User: Which surface of the target, a type III secretion system chaperone from Parachlamydiaceae, does this 63-residue minibinder cover?

Target: MTTPIEMSLKALLTSMQRNHYEADIQLETDQVYTILKIANKEYPLFLRIFDEGNLLQLLLFIPCQIAKPVISDMARLLHLLNKELDVPGFGMDEIAGVVFYRLMLPTPNKKIDEELLLAFLKTIEQVCKMFATPIEAVGFGQTTLDEILEKTREMENES

Starting binder: SKSLEELASERAREDILMMVNFIAQRAEKMGKEEAKRRVESYIEIFKDAPLTKEELEKLLRSI

Folding the sequences together gives this model.
């Protein structure tokens, strides 16, 4: 049994609220947004309708403010993560200095199945839970990519 | 048609706009001083960004 959600901000908002997300509309950008609360941190997730309702963007920001010295490490980290993800992917806005995880979902007939939308929201939550901390550590300059890769090799050698 | 640089600047303006308005909408729950610090961080980091310092300061005042 599936519930079709129309590609309108009102229908998306209603679906998100029905499923217990703290969702609202950001009027300035004409999007629905919600907040993922993971490990006492808040990650904004935006839902934007494109192509007259035939595409839905799910966009999660990892709010680290990337300075120029860490851009190369971040770019390589995100590439390595995307290579291994079943559902890529991560990106970085180098000008704005933010990391994002973006999914573009086709919504044929201007609808999406609610169970499918929820499955992708859960995918985004899992990706954020697994990877936000190392991304933030690199983004804030608290660690280098080489340090992360060295720790990964050490854990593999200890198994 | 738009250059790659123009497209990247437009994207960055949108990303900054999404983030600073998110912070402003959360200011009461986040705490107004913390919200101001986070928006000010965008001003400090992006002084060469396509969103002007004046636009960011307007959003800061709305908090």
């Amino acid at each position: 049994m599936t519930t079709p959600i129309e590609m309108s901000l009102k229908a998306l908002l209603t679906s998100m609220q029905r499923n217990h997300y703290e969702a609202d509309i950001q009027l300035e950008t004409d999007q629905v947004y919600t907040i993922l609360k993971i490990a006492n941190k808040e990650y904004p997730l935006f839902l934007r309708i494109f192509d007259e309702g035939n595409l839905l963007q799910l966009l999660l920001f990892i709010p680290c403010q990337i300075a120029k010295p860490v851009i190369s490490d971040m770019a390589r980290l995100l590439h390595l993560l995307n290579k291994e993800l079943d559902v890529p992917g991560f990106g970085m806005d180098e000008i704005a200095g933010v990391v994002f995880y973006r999914l573009m979902l086709p919504t044929p007939n201007k609808k999406i199945d609610e169970e499918l939308l929820l499955a992708f929201l859960k995918t985004i939550e899992q990706v954020c839970k697994m990877f936000a901390t190392p991304i933030e550590a690199v983004g804030f300059g608290q660690t280098t990519l080489d340090e992360i890769l060295e720790k990964t090799r050490e854990m593999e050698n200890e198994s | 048609s738009k250059s790659l640089e123009e497209l990247a600047s437009e994207r960055a303006r949108e990303d900054i706009l999404m983030m600073v308005n998110f912070i402003a909408q959360r200011a009461e729950k986040m705490g107004k001083e913390e919200a101001k610090r986070r928006v000010e961080s965008y001003i400090e980091i992006f002084k060469d960004a396509p969103l002007t310092k004046e636009e960011l300061e307007k959003l800061l005042r709305s908090i």

Advisor: It covers a face of beta strands and neighbouring loops. The binder's first helix lies across the target's hydrophobic Ile35, Pro44, Phe46, Leu59 and Phe61, which are bordered by charged residues including Glu42, Arg48 and Asp93. All structures and binding effects here are computed, not measured.

User: My claim is that p.Asp15Arg would impair the starting binder's recognition of the target. True?

Advisor: Not true; recognition is predicted to improve. In the first helix, Asp15 puts its negative charge beside the target's Asp93. Arginine forms a salt bridge there, keeps contact with target Phe61 and reaches Val98 and Phe100. Replacing repulsion with attraction probably outweighs having the target's positive Arg102 nearby. This becomes the working design.

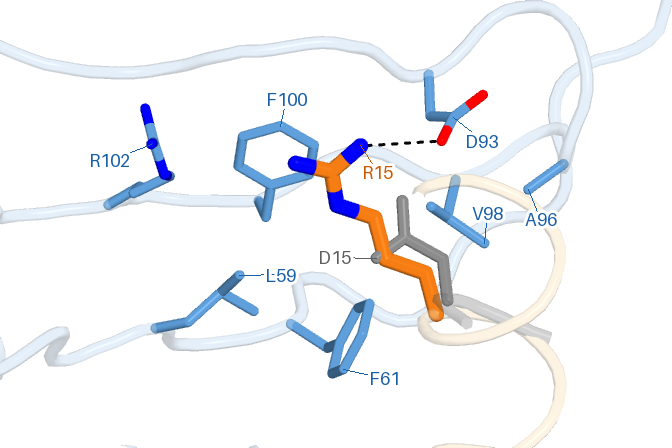
The p.Asp15Arg site, with the old side chain gray, the new one orange and target residues, including Phe61, Asp93 and Arg102, blue. Only one of the repeated predictions is pictured each time, with dashes for its possible hydrogen bonds; the text counts only contacts that most of the models share.

User: Is the p.Asn21Leu variant worse at binding than the working design?

Advisor: Yes, it is predicted to be worse. Both side chains rest against the target's Gln26 and Glu28 from the first helix, but these polar neighbours may suit an amide better than a hydrocarbon. Asn21 stays.

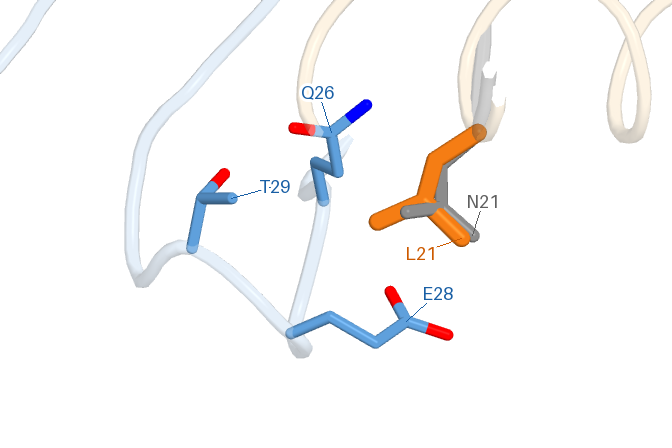
The p.Asn21Leu site with target Gln26, Glu28 and Thr29.

User: After p.Ala49Ser, does binding to the target go down?

Advisor: No, predicted binding stays level. Neither residue makes a lasting target contact from this binder loop in these models, so the added hydroxyl has no evident partner. Alanine is retained.

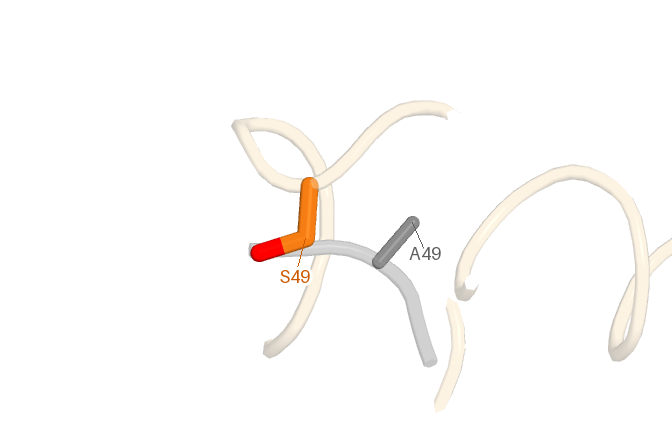
The p.Ala49Ser site, with the old binder overlaid on the new pose and no target residue close enough to draw.

User: Evaluate how p.Asn21Gly affects the binder.

Advisor: It is expected to underperform the working design. Asparagine lies against target Gln26 and Glu28, whereas glycine only grazes Gln26. Glycine may also loosen the helix. Taken with the leucine result, this suggests a preference for a polar side chain, and Asn21 stays.

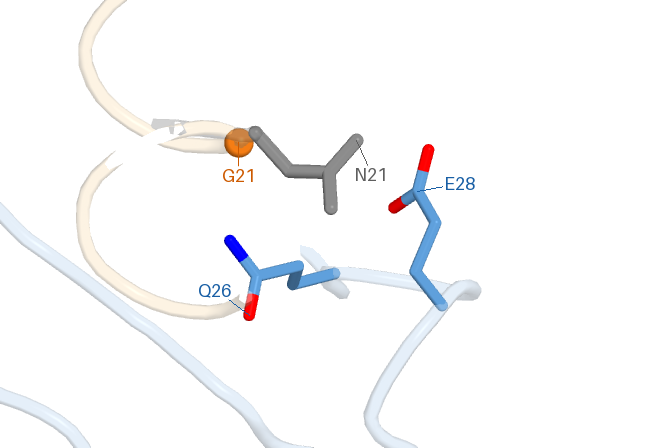
The p.Asn21Gly site with target Gln26 and Glu28.

User: Is it true that p.Gln25Leu would impair recognition?

Advisor: No, modelled recognition holds steady. Gln25, in the first helix, both leans on the target's Tyr33 and hydrogen-bonds to it. Leucine keeps only the packing, which suggests that the bond is dispensable. The mutation is not carried forward.

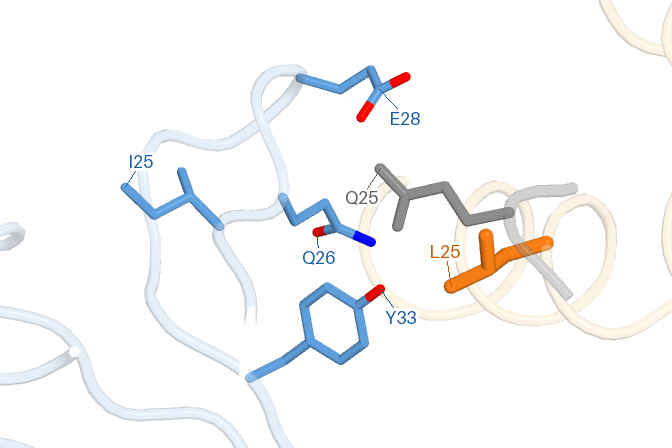
The p.Gln25Leu site with target Ile25, Gln26, Glu28 and Tyr33.

User: Does the p.Met19Leu design bind worse than the working design?

Advisor: No, it is predicted to bind far better. Methionine at this first-helix position sits against the target's Pro44 and Phe61; leucine keeps both and adds Val98. Its shorter, branched side chain may fit this hydrophobic patch more snugly, with less flexibility to lose. Elsewhere, binder Leu17 gains packing against target Thr29, and binder Arg38 against target Glu42. The working design now carries p.Asp15Arg + p.Met19Leu.

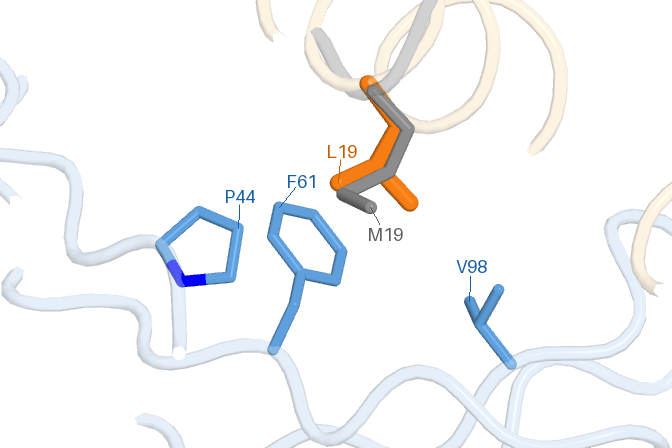
The p.Met19Leu site with target Pro44, Phe61 and Val98.

User: Does binding drop after p.Met18Gln?

Advisor: Yes, predicted binding drops sharply. Met18 reaches from the first helix to the target's Phe46, Leu59 and Phe61. Glutamine keeps the backbone hydrogen bond to target Gln26 and adds a hydrogen bond to Gln31, but loses Leu59. The new bond probably cannot repay the cost of placing an amide among hydrophobic residues. Met18 stays.

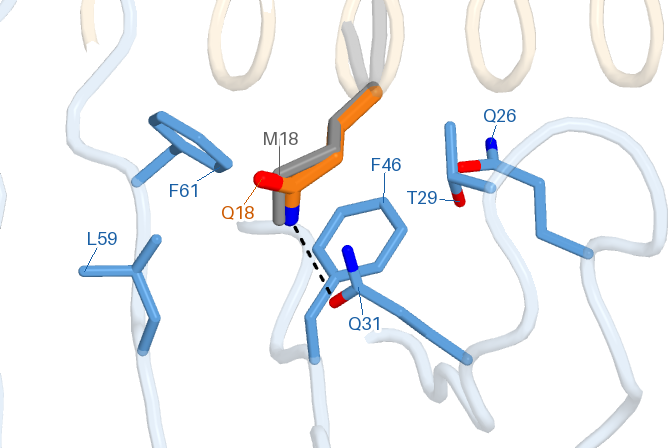
The p.Met18Gln site with target residues including Gln31, Phe46, Leu59 and Phe61.

User: Assess p.Leu19Tyr against the working design.

Advisor: It is expected to underperform by a wide margin. Tyrosine still meets target Pro44 and Phe61, but trades Val98 for Pro63, and the binder shifts on the target. The ring seems too bulky for the space leucine fills, so Leu19 remains.

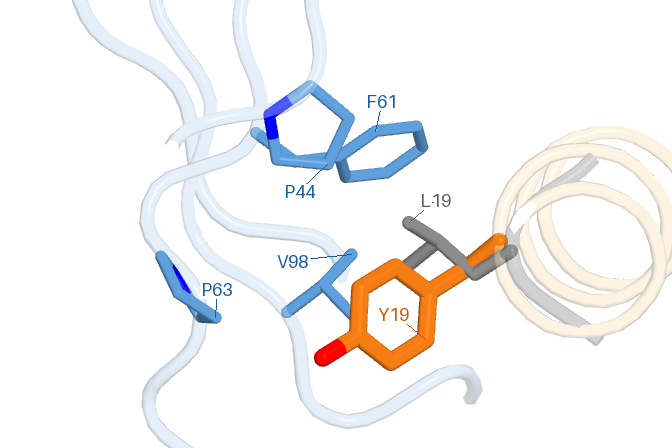
The p.Leu19Tyr site with target Pro44, Phe61, Pro63 and Val98.

User: With Leu19 now in place, p.Gln25Leu would impair recognition. True?

Advisor: Not true; computed recognition is again steady. The hydrogen bond to target Tyr33 disappears, and this time leucine only brushes the ring. That bond appears to matter little in either background. The working design keeps Gln25.

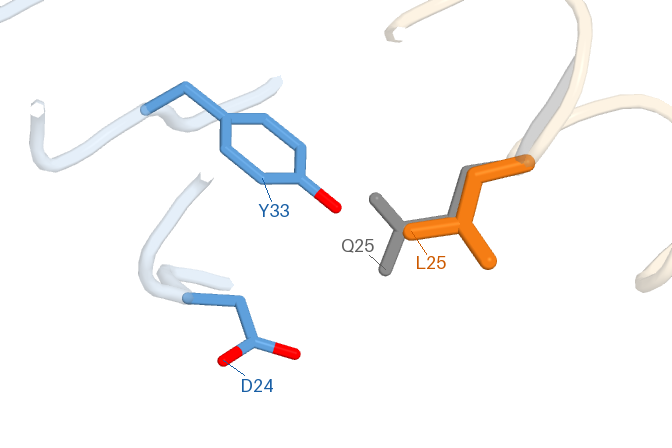
The p.Gln25Leu site with target Asp24 and Tyr33.

User: Is p.Thr52Phe worse at binding than the working design?

Advisor: No, they are predicted to be comparable. Thr52, in a binder loop, has no stable target contact, while phenylalanine reaches target Val98. However, binder Tyr42 and Ile45 both lose their packing against target Pro63, which may offset the gain. Threonine stays.

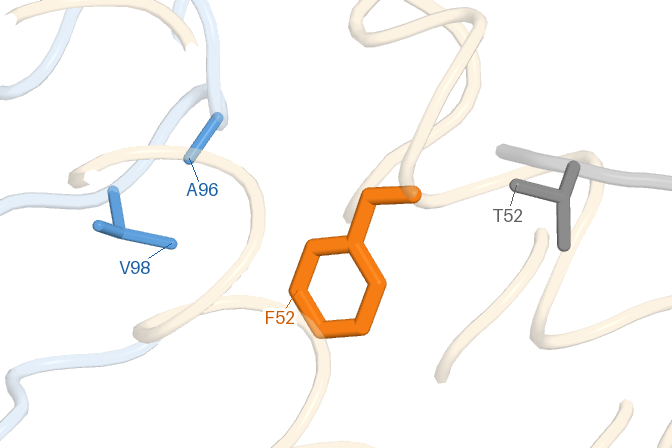
The p.Thr52Phe site with target Ala96 and Val98, the old binder overlaid on the new pose.

User: With p.Leu19Phe, does binding go down?

Advisor: Yes, modelled binding falls steeply. Phenylalanine keeps target Phe61 and picks up Pro63, but gives up Pro44 and Val98. Since it lacks tyrosine's hydroxyl and also fares poorly, the aromatic ring is the likely problem. Leu19 is retained.

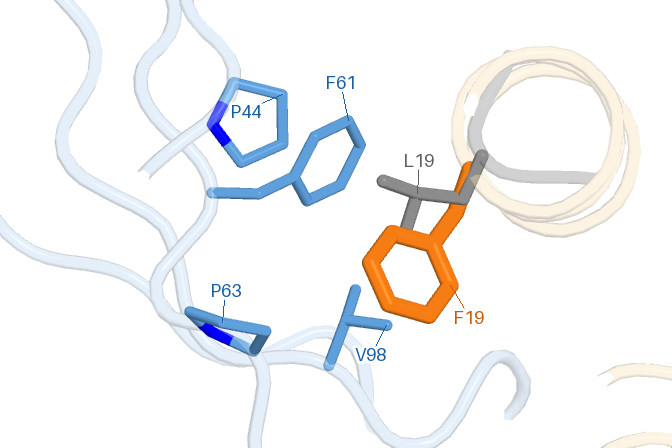
The p.Leu19Phe site with target Pro44, Phe61, Pro63 and Val98.

User: Evaluate the effect of p.Glu44Gly.

Advisor: It is predicted to fall far short of the working design. Glu44, in the binder's second helix, only skims target Gln65, and glycine has no lasting contact. So small a loss hardly explains the result, though glycine's flexibility could destabilize the helix. Glu44 stays.

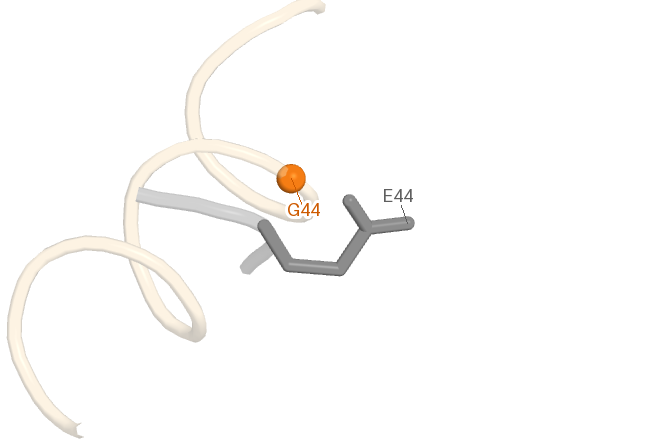
The p.Glu44Gly site, with the old binder overlaid on the new pose and no target residue near enough to show.

User: I suspect p.Lys47Ser would impair recognition. True?

Advisor: True, recognition is predicted to suffer greatly. Lys47, in a binder loop, has a glancing contact with target Gln65 that serine lacks. Farther away, binder Met18 loses target Leu59 and binder Leu19 loses target Pro44. The effect may be indirect, as the local contacts do not account for it. Lysine is kept.

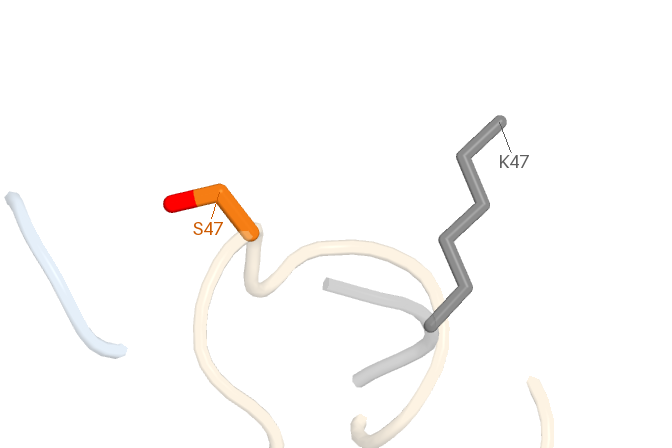
The p.Lys47Ser site, with the old binder superposed on the new pose and no target residue within drawing range.

User: Is the p.Ile45Met variant a worse binder than the working design?

Advisor: Yes, far worse in the prediction. From the second helix, Ile45 rests on the target's loop residues Pro63 and Cys64. Methionine meets Gln65 instead, and the binder's Met18 and Leu19 lose some packing too. Compact, branched isoleucine may seat this helix better, and it stays.

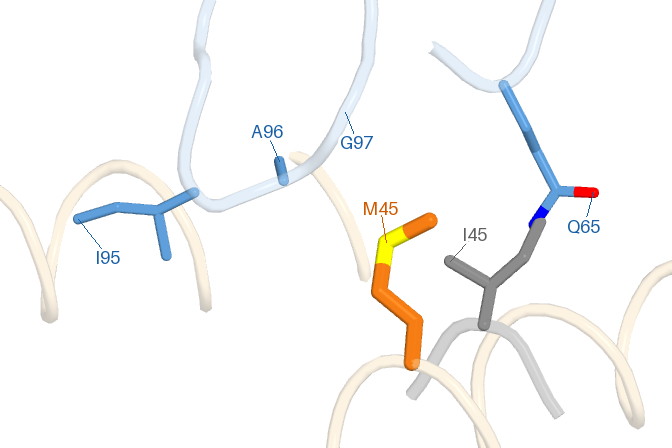
The p.Ile45Met site with target Gln65, Ile95, Ala96 and Gly97, the old binder overlaid on the new pose.

User: Does binding decrease after p.Ala12Tyr?

Advisor: Yes, predicted binding decreases greatly. Ala12, in the first helix, tucks against target Ile95. The tyrosine design cannot be placed reliably on the target, so its contacts are unknown, although crowding by the large ring is plausible. Ala12 remains.

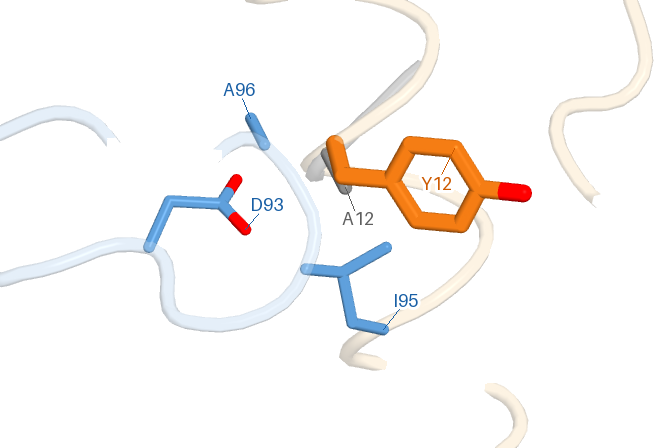
The p.Ala12Tyr site with target Asp93, Ile95 and Ala96.

User: How does p.Glu44Asp compare with the working design?

Advisor: It is expected to underperform badly. Aspartate keeps the charge but loses the faint contact with target Gln65, which again explains little. Both aspartate and glycine favor helices less than glutamate does, so a weakened second helix would fit both results. Glu44 is retained.

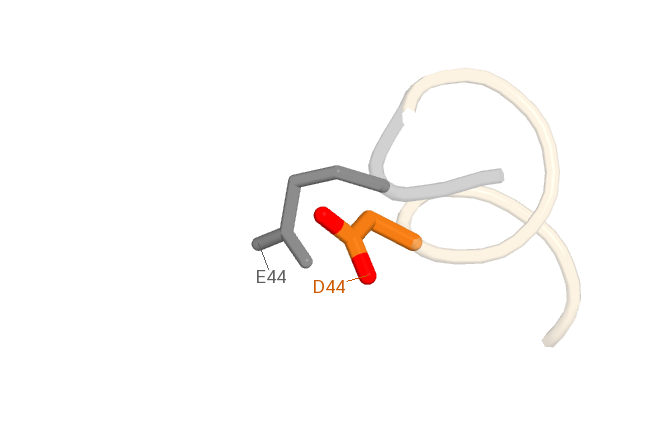
The p.Glu44Asp site, with the old binder laid over the new pose and no target residue close enough to draw.

User: True or false: p.Arg15Tyr would impair recognition.

Advisor: True, computed recognition is severely impaired. Tyrosine keeps arginine's packing against target Phe61, Asp93 and Phe100 and adds Leu59 and Val98, but cannot form the salt bridge to Asp93. Together with the aspartate comparison, this suggests that positive charge matters more here than extra packing. Arg15 stays.

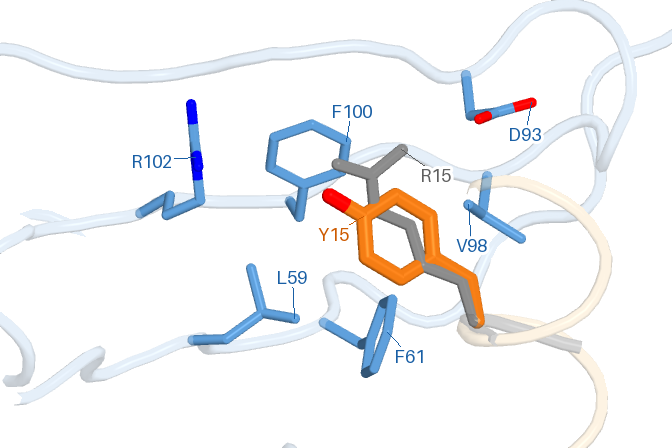
The p.Arg15Tyr site with target residues including Leu59, Phe61, Asp93 and Phe100.

User: Does p.Arg38Lys bind worse than the working design?

Advisor: No, their predicted binding is comparable. Arg38, in the second helix, lies against target Glu42 and forms a salt bridge with it. Lysine loses the packing but keeps the bridge, so either positive side chain seems adequate. Arginine is kept.

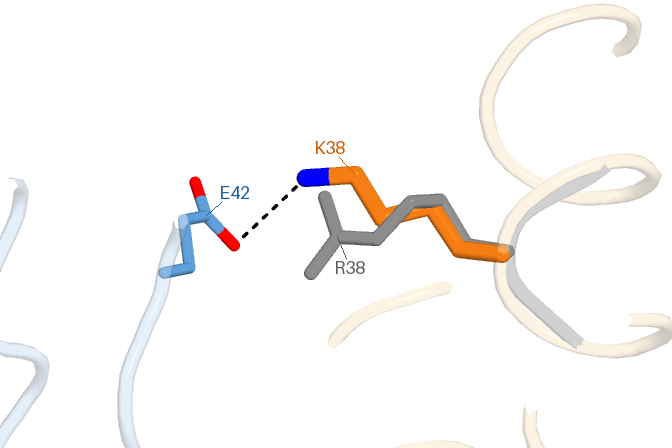
The p.Arg38Lys site with target Glu42.

User: After p.Ala12Val, does binding go down?

Advisor: Yes, it is predicted to go down a long way. Valine touches target Ile95 as alanine does, but binder Leu17 loses target Thr29 and binder Leu19 loses target Pro44. Even modest extra bulk may disturb how the first helix sits, consistent with the tyrosine result. Ala12 stays.

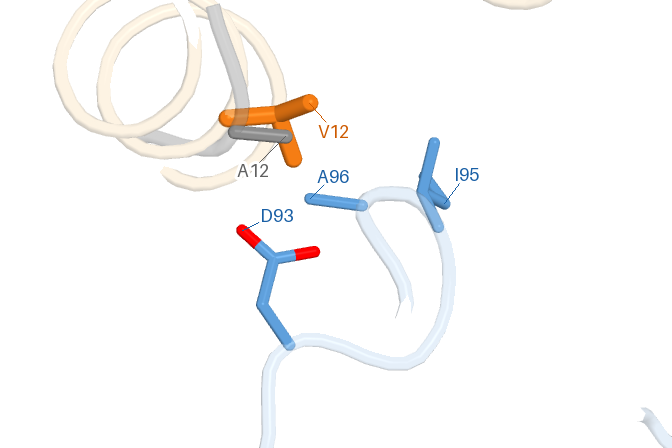
The p.Ala12Val site with target Asp93, Ile95 and Ala96.

User: Which design is best overall?

Advisor: The one carrying p.Asp15Arg + p.Met19Leu. It is predicted to bind far better than the starting binder, and its interface is modelled with confidence.

Final binder: SKSLEELASERARERILMLVNFIAQRAEKMGKEEAKRRVESYIEIFKDAPLTKEELEKLLRSI

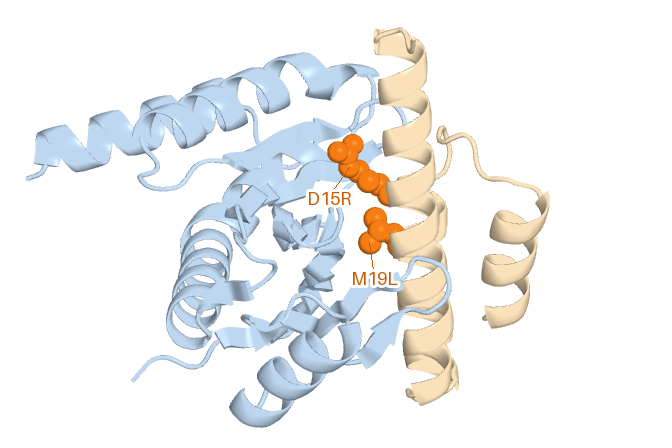
The whole final complex, with the target pale blue, the binder pale orange and the side chains changed by p.Asp15Arg + p.Met19Leu as orange spheres.

User: What does this target want from a binder?

Advisor: The predictions favor a first helix that lays nonaromatic, hydrophobic side chains around the target's Phe61, namely methionine at binder position 18 and leucine at 19. They also favor arginine at 15 to pair with target Asp93, a small alanine at 12 against target Ile95, and polar asparagine at 21. Binder Glu14 and Arg26 form salt bridges with target Arg48 and Glu42, respectively, and binder Phe22 covers target Tyr33, Ile35 and Pro44, though no mutation tests these three.

Further along the binder, the models prefer isoleucine at 45 against the target's Pro63 and Cys64, and accept arginine or lysine at 38. Binder Glu44 and Lys47 appear worth keeping despite their scant contact, while positions 25, 49 and 52 tolerate the substitutions tried without benefit.

The predictions argue against extra bulk at binder position 12, losing the positive charge at 15, a polar amide at 18, aromatic rings at 19, leucine or glycine at 21, and poor helix formers at 44.